Researcher: The target is a Cof-type HAD-IIB family hydrolase from Erysipelotrichaceae. The site spans several loops and neighbouring helices and strands, and the design is a 91-residue helical minibinder.

Target sequence: MIKIVFFDMDGTLLDYGADMPSASTMLALRALQDKGVKIVVATGRPPYATPRFPGVEWDASIHFNGSLAFVHDTIVHATTISPADIEKLRHWSQKNGKPVLFAAKQEMRAPFFDPLLEEYMAIARQHCEVIEPERDLETFLDQPIYQGMIAMPVTEKETLLDGLESVDMVGWYPTASDLVPKGSSKGASVQKVLAYFGFSKAEAMAFGDGDNDLEMLQAVGLPVSMGNATPAVRQAARFVTRSVKADGIAYALRHFEVLA

Starting binder: MSRARIEEVKRRLDRVNKELKEVFRDIIDVLSKFNPDIGNRQDLVKTFAEHRNDPELSKLLEEMRKLFREKRRLRALLDRLEAELEREERR

Structure prediction before any mutation:
């Protein structure tokens, strides 16, 4: 019996360019809540850029692709870039004149921007403010940092990552990359959320469309691929539902009799 | 006084946010012309990489960068105006 369902956001709950899920998806989310099935959003977006949907109250949320996860207001999982690596990134940024953006729990800051980082933030729909002087940036960086961003293709990562031990670089945009804590994944956060509620893998269902969802799908007993998903996601799933444009979430929930 | 300026800056921020959404949608439309079968973010990224020098796409990206800079300027201005109002009302 399914007791909890995890949902990726972009390409799963939301079509690209959309601000709201379809009416069918919204009804399905509310019906899950009415049955006492836990609903969890699992997204690459930070908490402050994750939209709220009317009538939907997430029982847990996973942000920064797994670096930060909440059950209600309680952090159940956190993975950060180490202070030593943050200092190395700051030094590298100053030496090379290349800005690095740092994302904390409630905001993002950078010491300056270049045009490609501005483009990346706009495409990613992220807000970030410049922080000066350098002393104020140092104070901001005393808190946990869950992600960075840099206008550098992932193919050039060796020029940045040499000597860094707690951070990796992942690319989804041609001219910019995210700096992520090593060990961060949606799957790791899913496991922590399941442990918090005392649910087994067999009691968990998940929906995803992108390769960043593969570890989440592996962490549940009923992995479902959206019809618009990558080939790897479709191959990893127990069931391939209809696309995000064709109400694939509601279709799969009825198919498996999670909803009537 | 400062309240009227604050409301004007808020209205300008709203306009910039709406324009950013429109430009983003126009970018998606351009990419969809090159690849009508875009289904996920990886499809978008591949299509963008293959066509990043397209004149229409480049123009939209420049507009997006300009709007993002305007948004930052307006938010900084709003922060200053709200701080000034708080000081004045404390008197």
């Amino acid at each position: 019996m399914i007791k909890i369902v995890f949902f990726d956001m972009d390409g799963t709950l939301l079509d690209y360019g959309a601000d709201m899920p379809s009416a069918s998806t919204m009804l399905a989310l509310r019906a899950l809540q009415d049955k006492g099935v836990k609903i969890v959003v699992a997204t690459g977006r930070p908490p402050y850029a994750t939209p709220r949907f009317p009538g939907v109250e997430w029982d847990a949320s996973i942000h920064f692709n797994g670096s930060l996860a909440f059950v209600h207001d309680t952090i159940v999982h956190a993975t950060t870039i180490s202070p030593a690596d943050i200092e190395k990134l700051r030094h590298w940024s100053q030496k090379n004149g290349k800005p690095v953006l740092f994302a904390a729990k409630q905001e993002m800051r950078a010491p300056f921007f270049d045009p490609l980082l501005e483009e990346y933030m706009a495409i990613a729909r992220q807000h970030c403010e410049v922080i000066e002087p350098e002393r104020d940036l140092e104070t901001f960086l005393d808190q946990p940092i869950y992600q960075g961003m840099i206008a550098m293709p992932v193919t050039e990562k060796e020029t940045l990552l040499d000597g860094l031990e707690s951070v990796d670089m992942v690319g989804w945009y041609p001219t910019a990359s995210d700096l992520v804590p090593k060990g961060s994944s949606k799957g790791a956060s899913v496991q922590k959320v399941l442990a918090y509620f005392g649910f087994s893998k067999a009691e968990a269902m998940a929906f995803g469309d992108g390769d960043n969802d593969l570890e989440m799908l592996q962490a549940v007993g009923l992995p479902v691929s959206m019809g618009n998903a990558t080939p790897a996601v479709r191959q990893a799933a127990r069931f391939v539902t209809r696309s995000v444009k064709a109400d694939g979430i509601a279709y799969a929930l009825r198919h498996f009799e999670v909803l009537a | 006084m400062s309240r009227a300026r604050i409301e004007e800056v808020k209205r300008r921020l709203d306009r910039v946010n709406k324009e950013l959404k429109e430009v983003f949608r126009d970018i998606i439309d351009v990419l969809s012309k090159f690849n009508p079968d875009i289904g996920n973010r990886q499809d978008l990224v591949k299509t963008f990489a293959e066509h990043r020098n397209d004149p229409e796409l480049s123009k939209l990206l420049e507009e997006m960068r300009k709007l993002f800079r305007e948004k930052r300027r307006l938010r900084a201005l709003l922060d200053r105006l709200e701080a000034e109002l708080e000081r004045e009302e404390r008197r």

Modeller: Every structure here is computed, and every verdict on binding is a prediction from a modelled interface, not a measurement.

Researcher: The first trial puts alanine in place of binder Arg72, in helix 3. What happens?

Modeller: The arginine rests on target Phe113 and forms a salt bridge with target Glu118. Predicted affinity is about the same without it. Alanine only grazes target Val130, but a new salt bridge from binder Asp79 to target Arg109 may compensate. The starting design remains the running best.

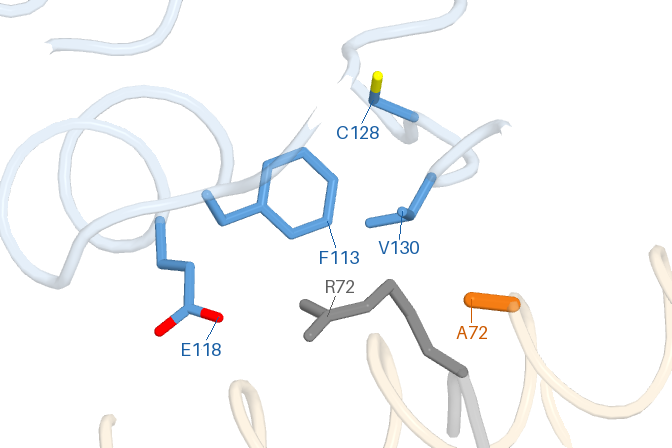
Alanine in place of Arg72 near target Phe113 and Glu118, with the old side chain gray, the new one orange and target residues blue. Dashes in these pictures mark polar contacts in a single prediction; the discussion ignores those that don't recur across predictions.

Researcher: What about valine in place of binder Asn40, with lysine in place of Arg75?

Modeller: Asn40, in the loop before helix 2, hydrogen-bonds to the backbone of target Asn228. Arg75, in helix 3, brushes target His127 and Glu129. The pair is predicted to weaken binding and is dropped. Valine lies against target Ala229 and Thr230, and lysine against His127. The lost hydrogen bond is a plausible cause, though either change could contribute.

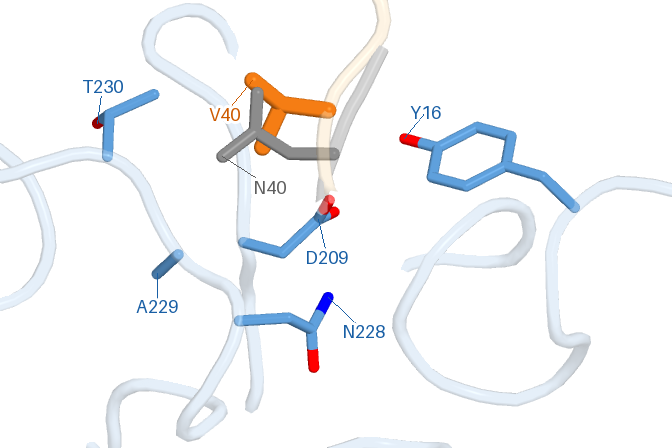
Valine in place of Asn40, beside target Asn228, Ala229 and Thr230.

Researcher: And tyrosine in place of Asn40, alone?

Modeller: This removes the same bond to target Asn228. Predicted affinity decreases sharply, and the binder has no reliable placement. The ring may be too bulky here.

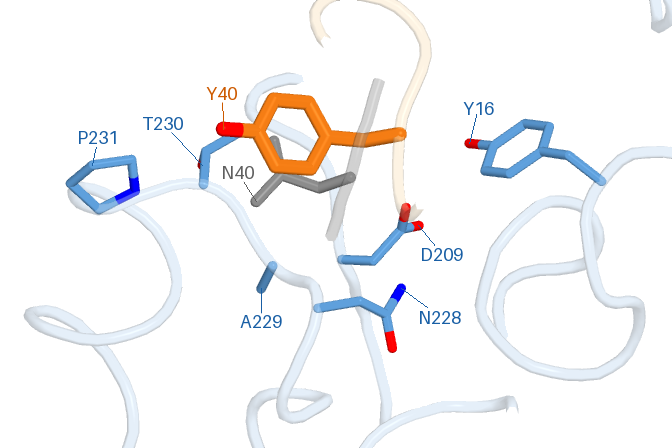
Tyrosine in place of Asn40, near target Tyr16, Asp209 and Asn228.

Researcher: How do isoleucine in place of binder Phe24 and proline in place of Val45 fare?

Modeller: Phe24, in helix 1, contacts target Gly17 and Arg125, while Val45, in helix 2, sits against target Trp172 and Tyr173. Together the changes are predicted to weaken binding greatly, leaving no trustworthy arrangement to inspect. Proline may distort the helix, but its effect cannot be separated from losing the aromatic ring.

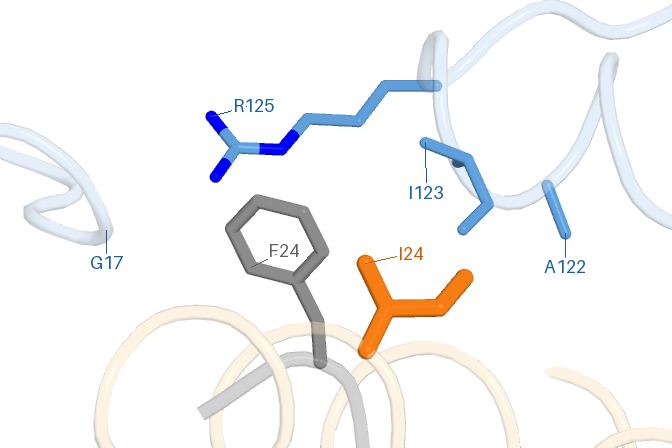
Isoleucine in place of Phe24, with target Gly17 and Arg125.

Researcher: What of tyrosine in place of both binder Gln42 and Arg75?

Modeller: Gln42, in helix 2, hydrogen-bonds to the side chain and backbone of target Asp211 and touches target Thr230. Arg75 makes only glancing contact. Predicted affinity hardly moves, so neither change is kept. Tyr42 leans on Asp211 and Thr230, and Tyr75 on target Glu132 and Pro133, so added packing may offset the lost hydrogen bonds.

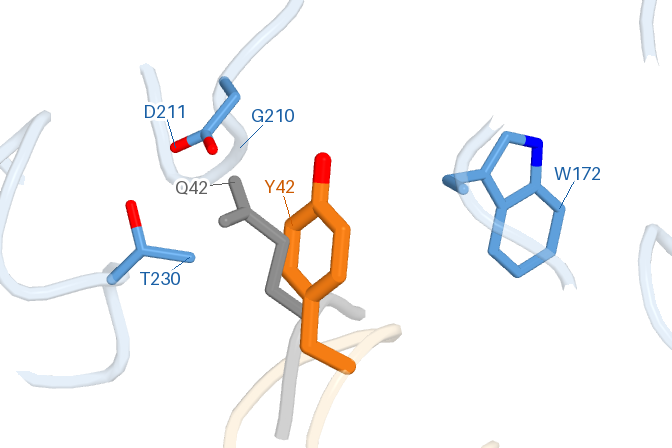
Tyrosine in place of Gln42, beside target Asp211 and Thr230.

Researcher: And aspartate in place of binder Asn40?

Modeller: The amide bonded to target Asn228 becomes a similarly sized carboxylate. Predicted affinity decreases steeply, and the binder's position is uncertain. Bulk is an unlikely explanation this time. Aspartate cannot donate that hydrogen bond, and nearby target Asp209 may repel it.

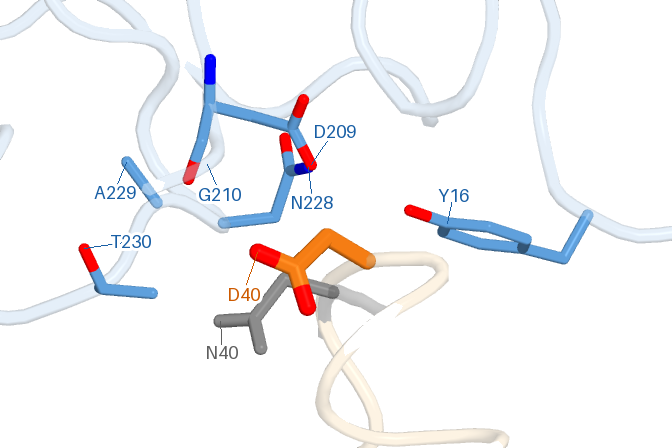
Aspartate in place of Asn40, laid onto the earlier design's pose near target Asp209 and Asn228.

Researcher: What does phenylalanine in place of Asn40 do?

Modeller: It too gives up the link to the target backbone, and is predicted to weaken binding greatly. No dependable complex emerges. As with tyrosine, a large ring seems a poor substitute for a compact amide.

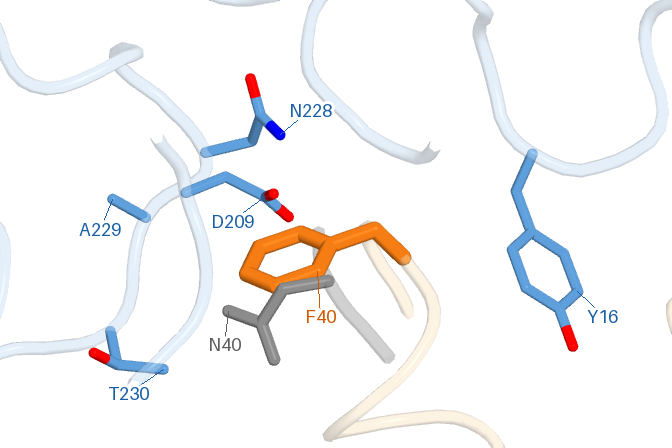
Phenylalanine in place of Asn40, with target Tyr16, Asn228 and Thr230.

Researcher: Suppose the binder has isoleucine in place of Lys21 and lysine in place of Asn40?

Modeller: Lys21, in helix 1, forms a salt bridge with target Asp19, and Asn40 holds target Asn228. Predicted affinity decreases by a large margin, with no credible docking. Losing either polar link could be responsible. The starting design is still the running best.

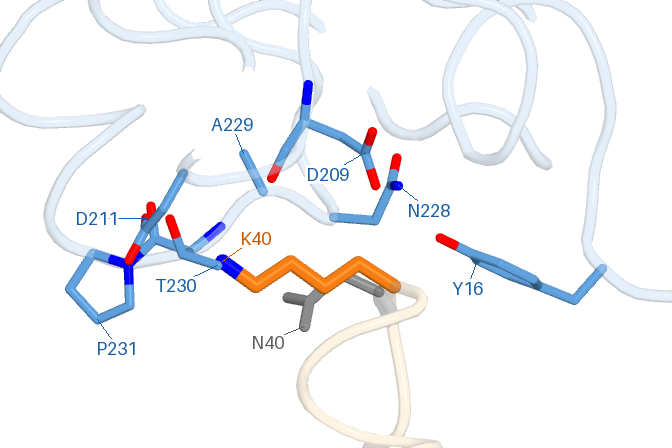
Lysine in place of Asn40, laid onto the earlier design's pose near target Asp209, Asp211 and Asn228.

Researcher: How about valine in place of binder Ile27?

Modeller: Ile27, in helix 1, just reaches target Ile123. The change is predicted to strengthen binding and joins the running best. Valine has no lasting target contact, while binder Phe68 gains one with target Phe113. The smaller side chain may let the helices settle differently, an indirect effect.

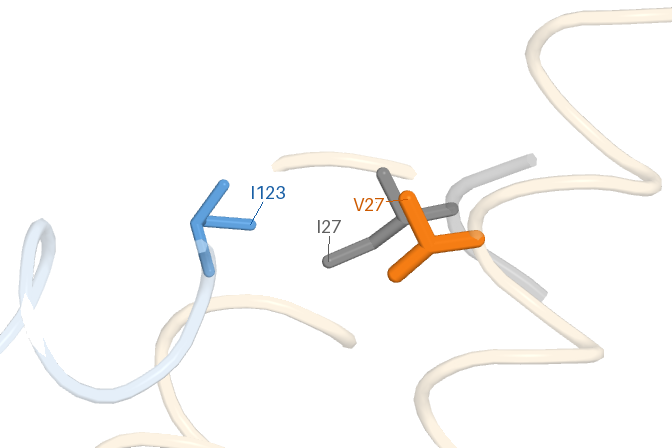
Valine in place of Ile27, with target Ile123.

Researcher: On that background, what about serine in place of binder Asn40 and histidine in place of Arg69?

Modeller: Asn40 bonds to target Asn228, and Arg69, in helix 3, makes a salt bridge with target Glu118. Predicted affinity decreases, so both changes are discarded. Serine reaches Asn228 through a backbone-to-backbone hydrogen bond. Histidine hydrogen-bonds to Glu118, and binder Arg65 switches its salt bridge from target Glu119 to Glu118. Either replacement may offer a poorer polar contact.

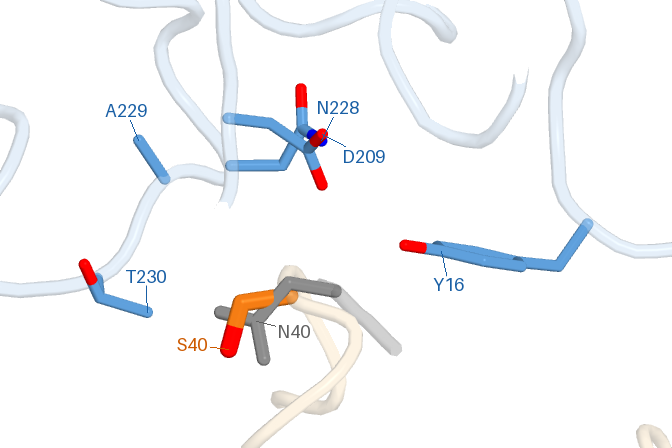
Serine in place of Asn40, beside target Asn228 and Thr230.

Researcher: And arginine in place of Asn40?

Modeller: Again the amide facing target Asn228 goes. This is predicted to weaken binding severely, and the binder cannot be placed with confidence. Across the variants, the position seems to suit a compact, neutral side chain that hydrogen-bonds with asparagine's reach.

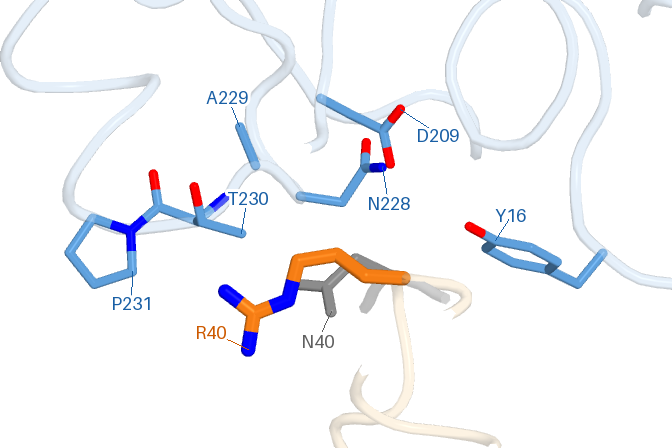
Arginine in place of Asn40, near target Asp209, Asn228 and Pro231.

Researcher: What follows from leucine in place of binder Phe68?

Modeller: In the running best, this helix 3 ring lies against target Phe113, Glu118 and Met121. Predicted affinity is essentially unchanged, and phenylalanine stays. Leucine contacts target Ala122 instead, suggesting that another hydrophobic shape can serve on this patch.

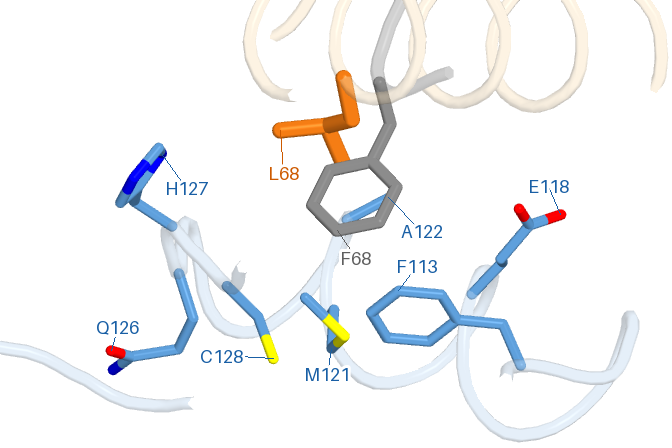
Leucine in place of Phe68, among target Phe113, Met121 and Ala122.

Researcher: And histidine in place of binder Met64?

Modeller: Met64, also in helix 3, touches target Ala122 and Ile123. Predicted affinity increases, making this the running best. Histidine keeps the Ala122 contact, and the binder shifts: its Phe24 meets target Gln126, its Phe68 reaches target Val130, and its Lys71 forms a salt bridge with target Glu129. The gain may come from this repositioning, despite lost contacts such as binder Arg41 with target Trp172.

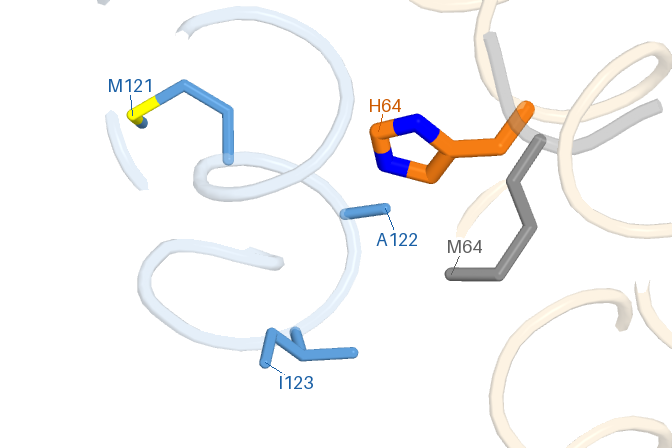
Histidine in place of Met64, beside target Met121, Ala122 and Ile123.

Researcher: What about arginine in place of binder Ser32, with methionine in place of Ala49?

Modeller: Ser32, in helix 1, has no stable target contact, while Ala49, in helix 2, touches target Pro174. The pair is predicted to strengthen binding, and both are carried forward. Arginine forms a salt bridge with target Asp15, although the like charge of target Lys245 is close. Methionine stays against Pro174, binder Val45 joins it there, and binder Arg41 regains target Trp172. Charge pairing, fuller packing or both may account for the gain.

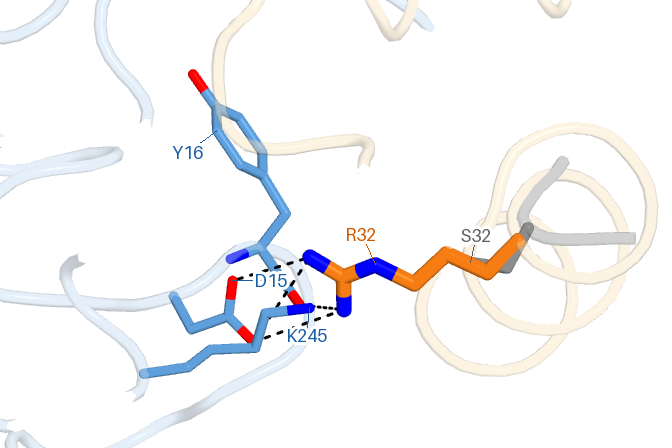
Arginine in place of Ser32, with target Asp15, Tyr16 and Lys245.

Researcher: And alanine in place of binder Glu7, with lysine in place of Asp26?

Modeller: Neither helix 1 residue steadily touches the target. Predicted affinity stays about level, and the running best stands. The replacements make no steady contact either, which may be why, though a salt bridge appears between binder Arg75 and target Glu107.

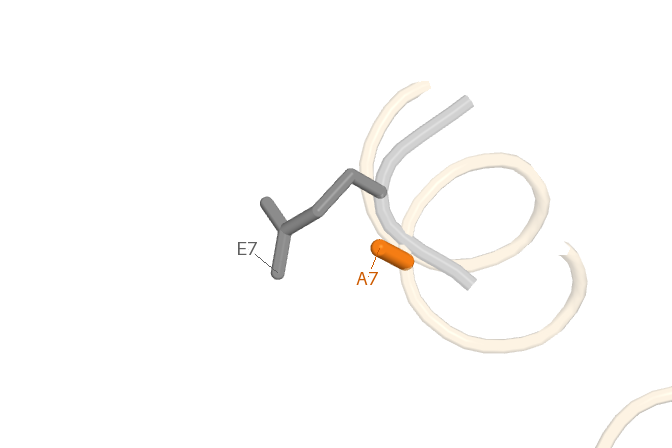
Alanine in place of Glu7, with no target residue close enough to draw.

Researcher: Which design is best overall?

Modeller: The one carrying Val27, Arg32, Met49 and His64. Its predicted affinity is far higher than the start's, and its interface is modelled with confidence.

Final binder: MSRARIEEVKRRLDRVNKELKEVFRDVIDVLRKFNPDIGNRQDLVKTFMEHRNDPELSKLLEEHRKLFREKRRLRALLDRLEAELEREERR

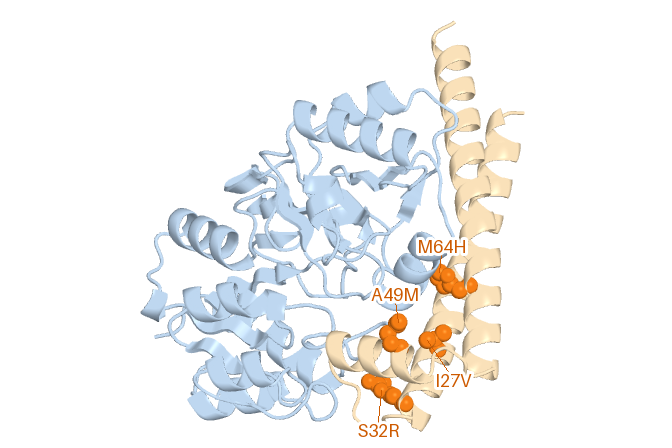
The whole final complex, with the target pale blue, the binder pale orange and side chains that differ from the start as orange spheres.

Researcher: So what does this target want from a binder?

Modeller: The predictions favor asparagine at binder position 40, bonded to the backbone of target Asn228. They favor hydrophobic packing too: binder Val45 and Met49 along target Trp172 to Pro174, binder Phe24 by target Gly17, and phenylalanine or leucine at binder position 68. Histidine at 64 and the smaller valine at 27 each help, perhaps by adjusting the fit.

Positive side chains meet the target's acidic ones, with binder Arg32 at Asp15, Arg69 at Glu118 and Lys71 at Glu129. However, Arg32 is supported only alongside Met49, and binder Arg72 appears dispensable in the starting design. The predictions argue against combining isoleucine at 24 with proline at 45, and against replacing Asn40, especially with anything aromatic or charged.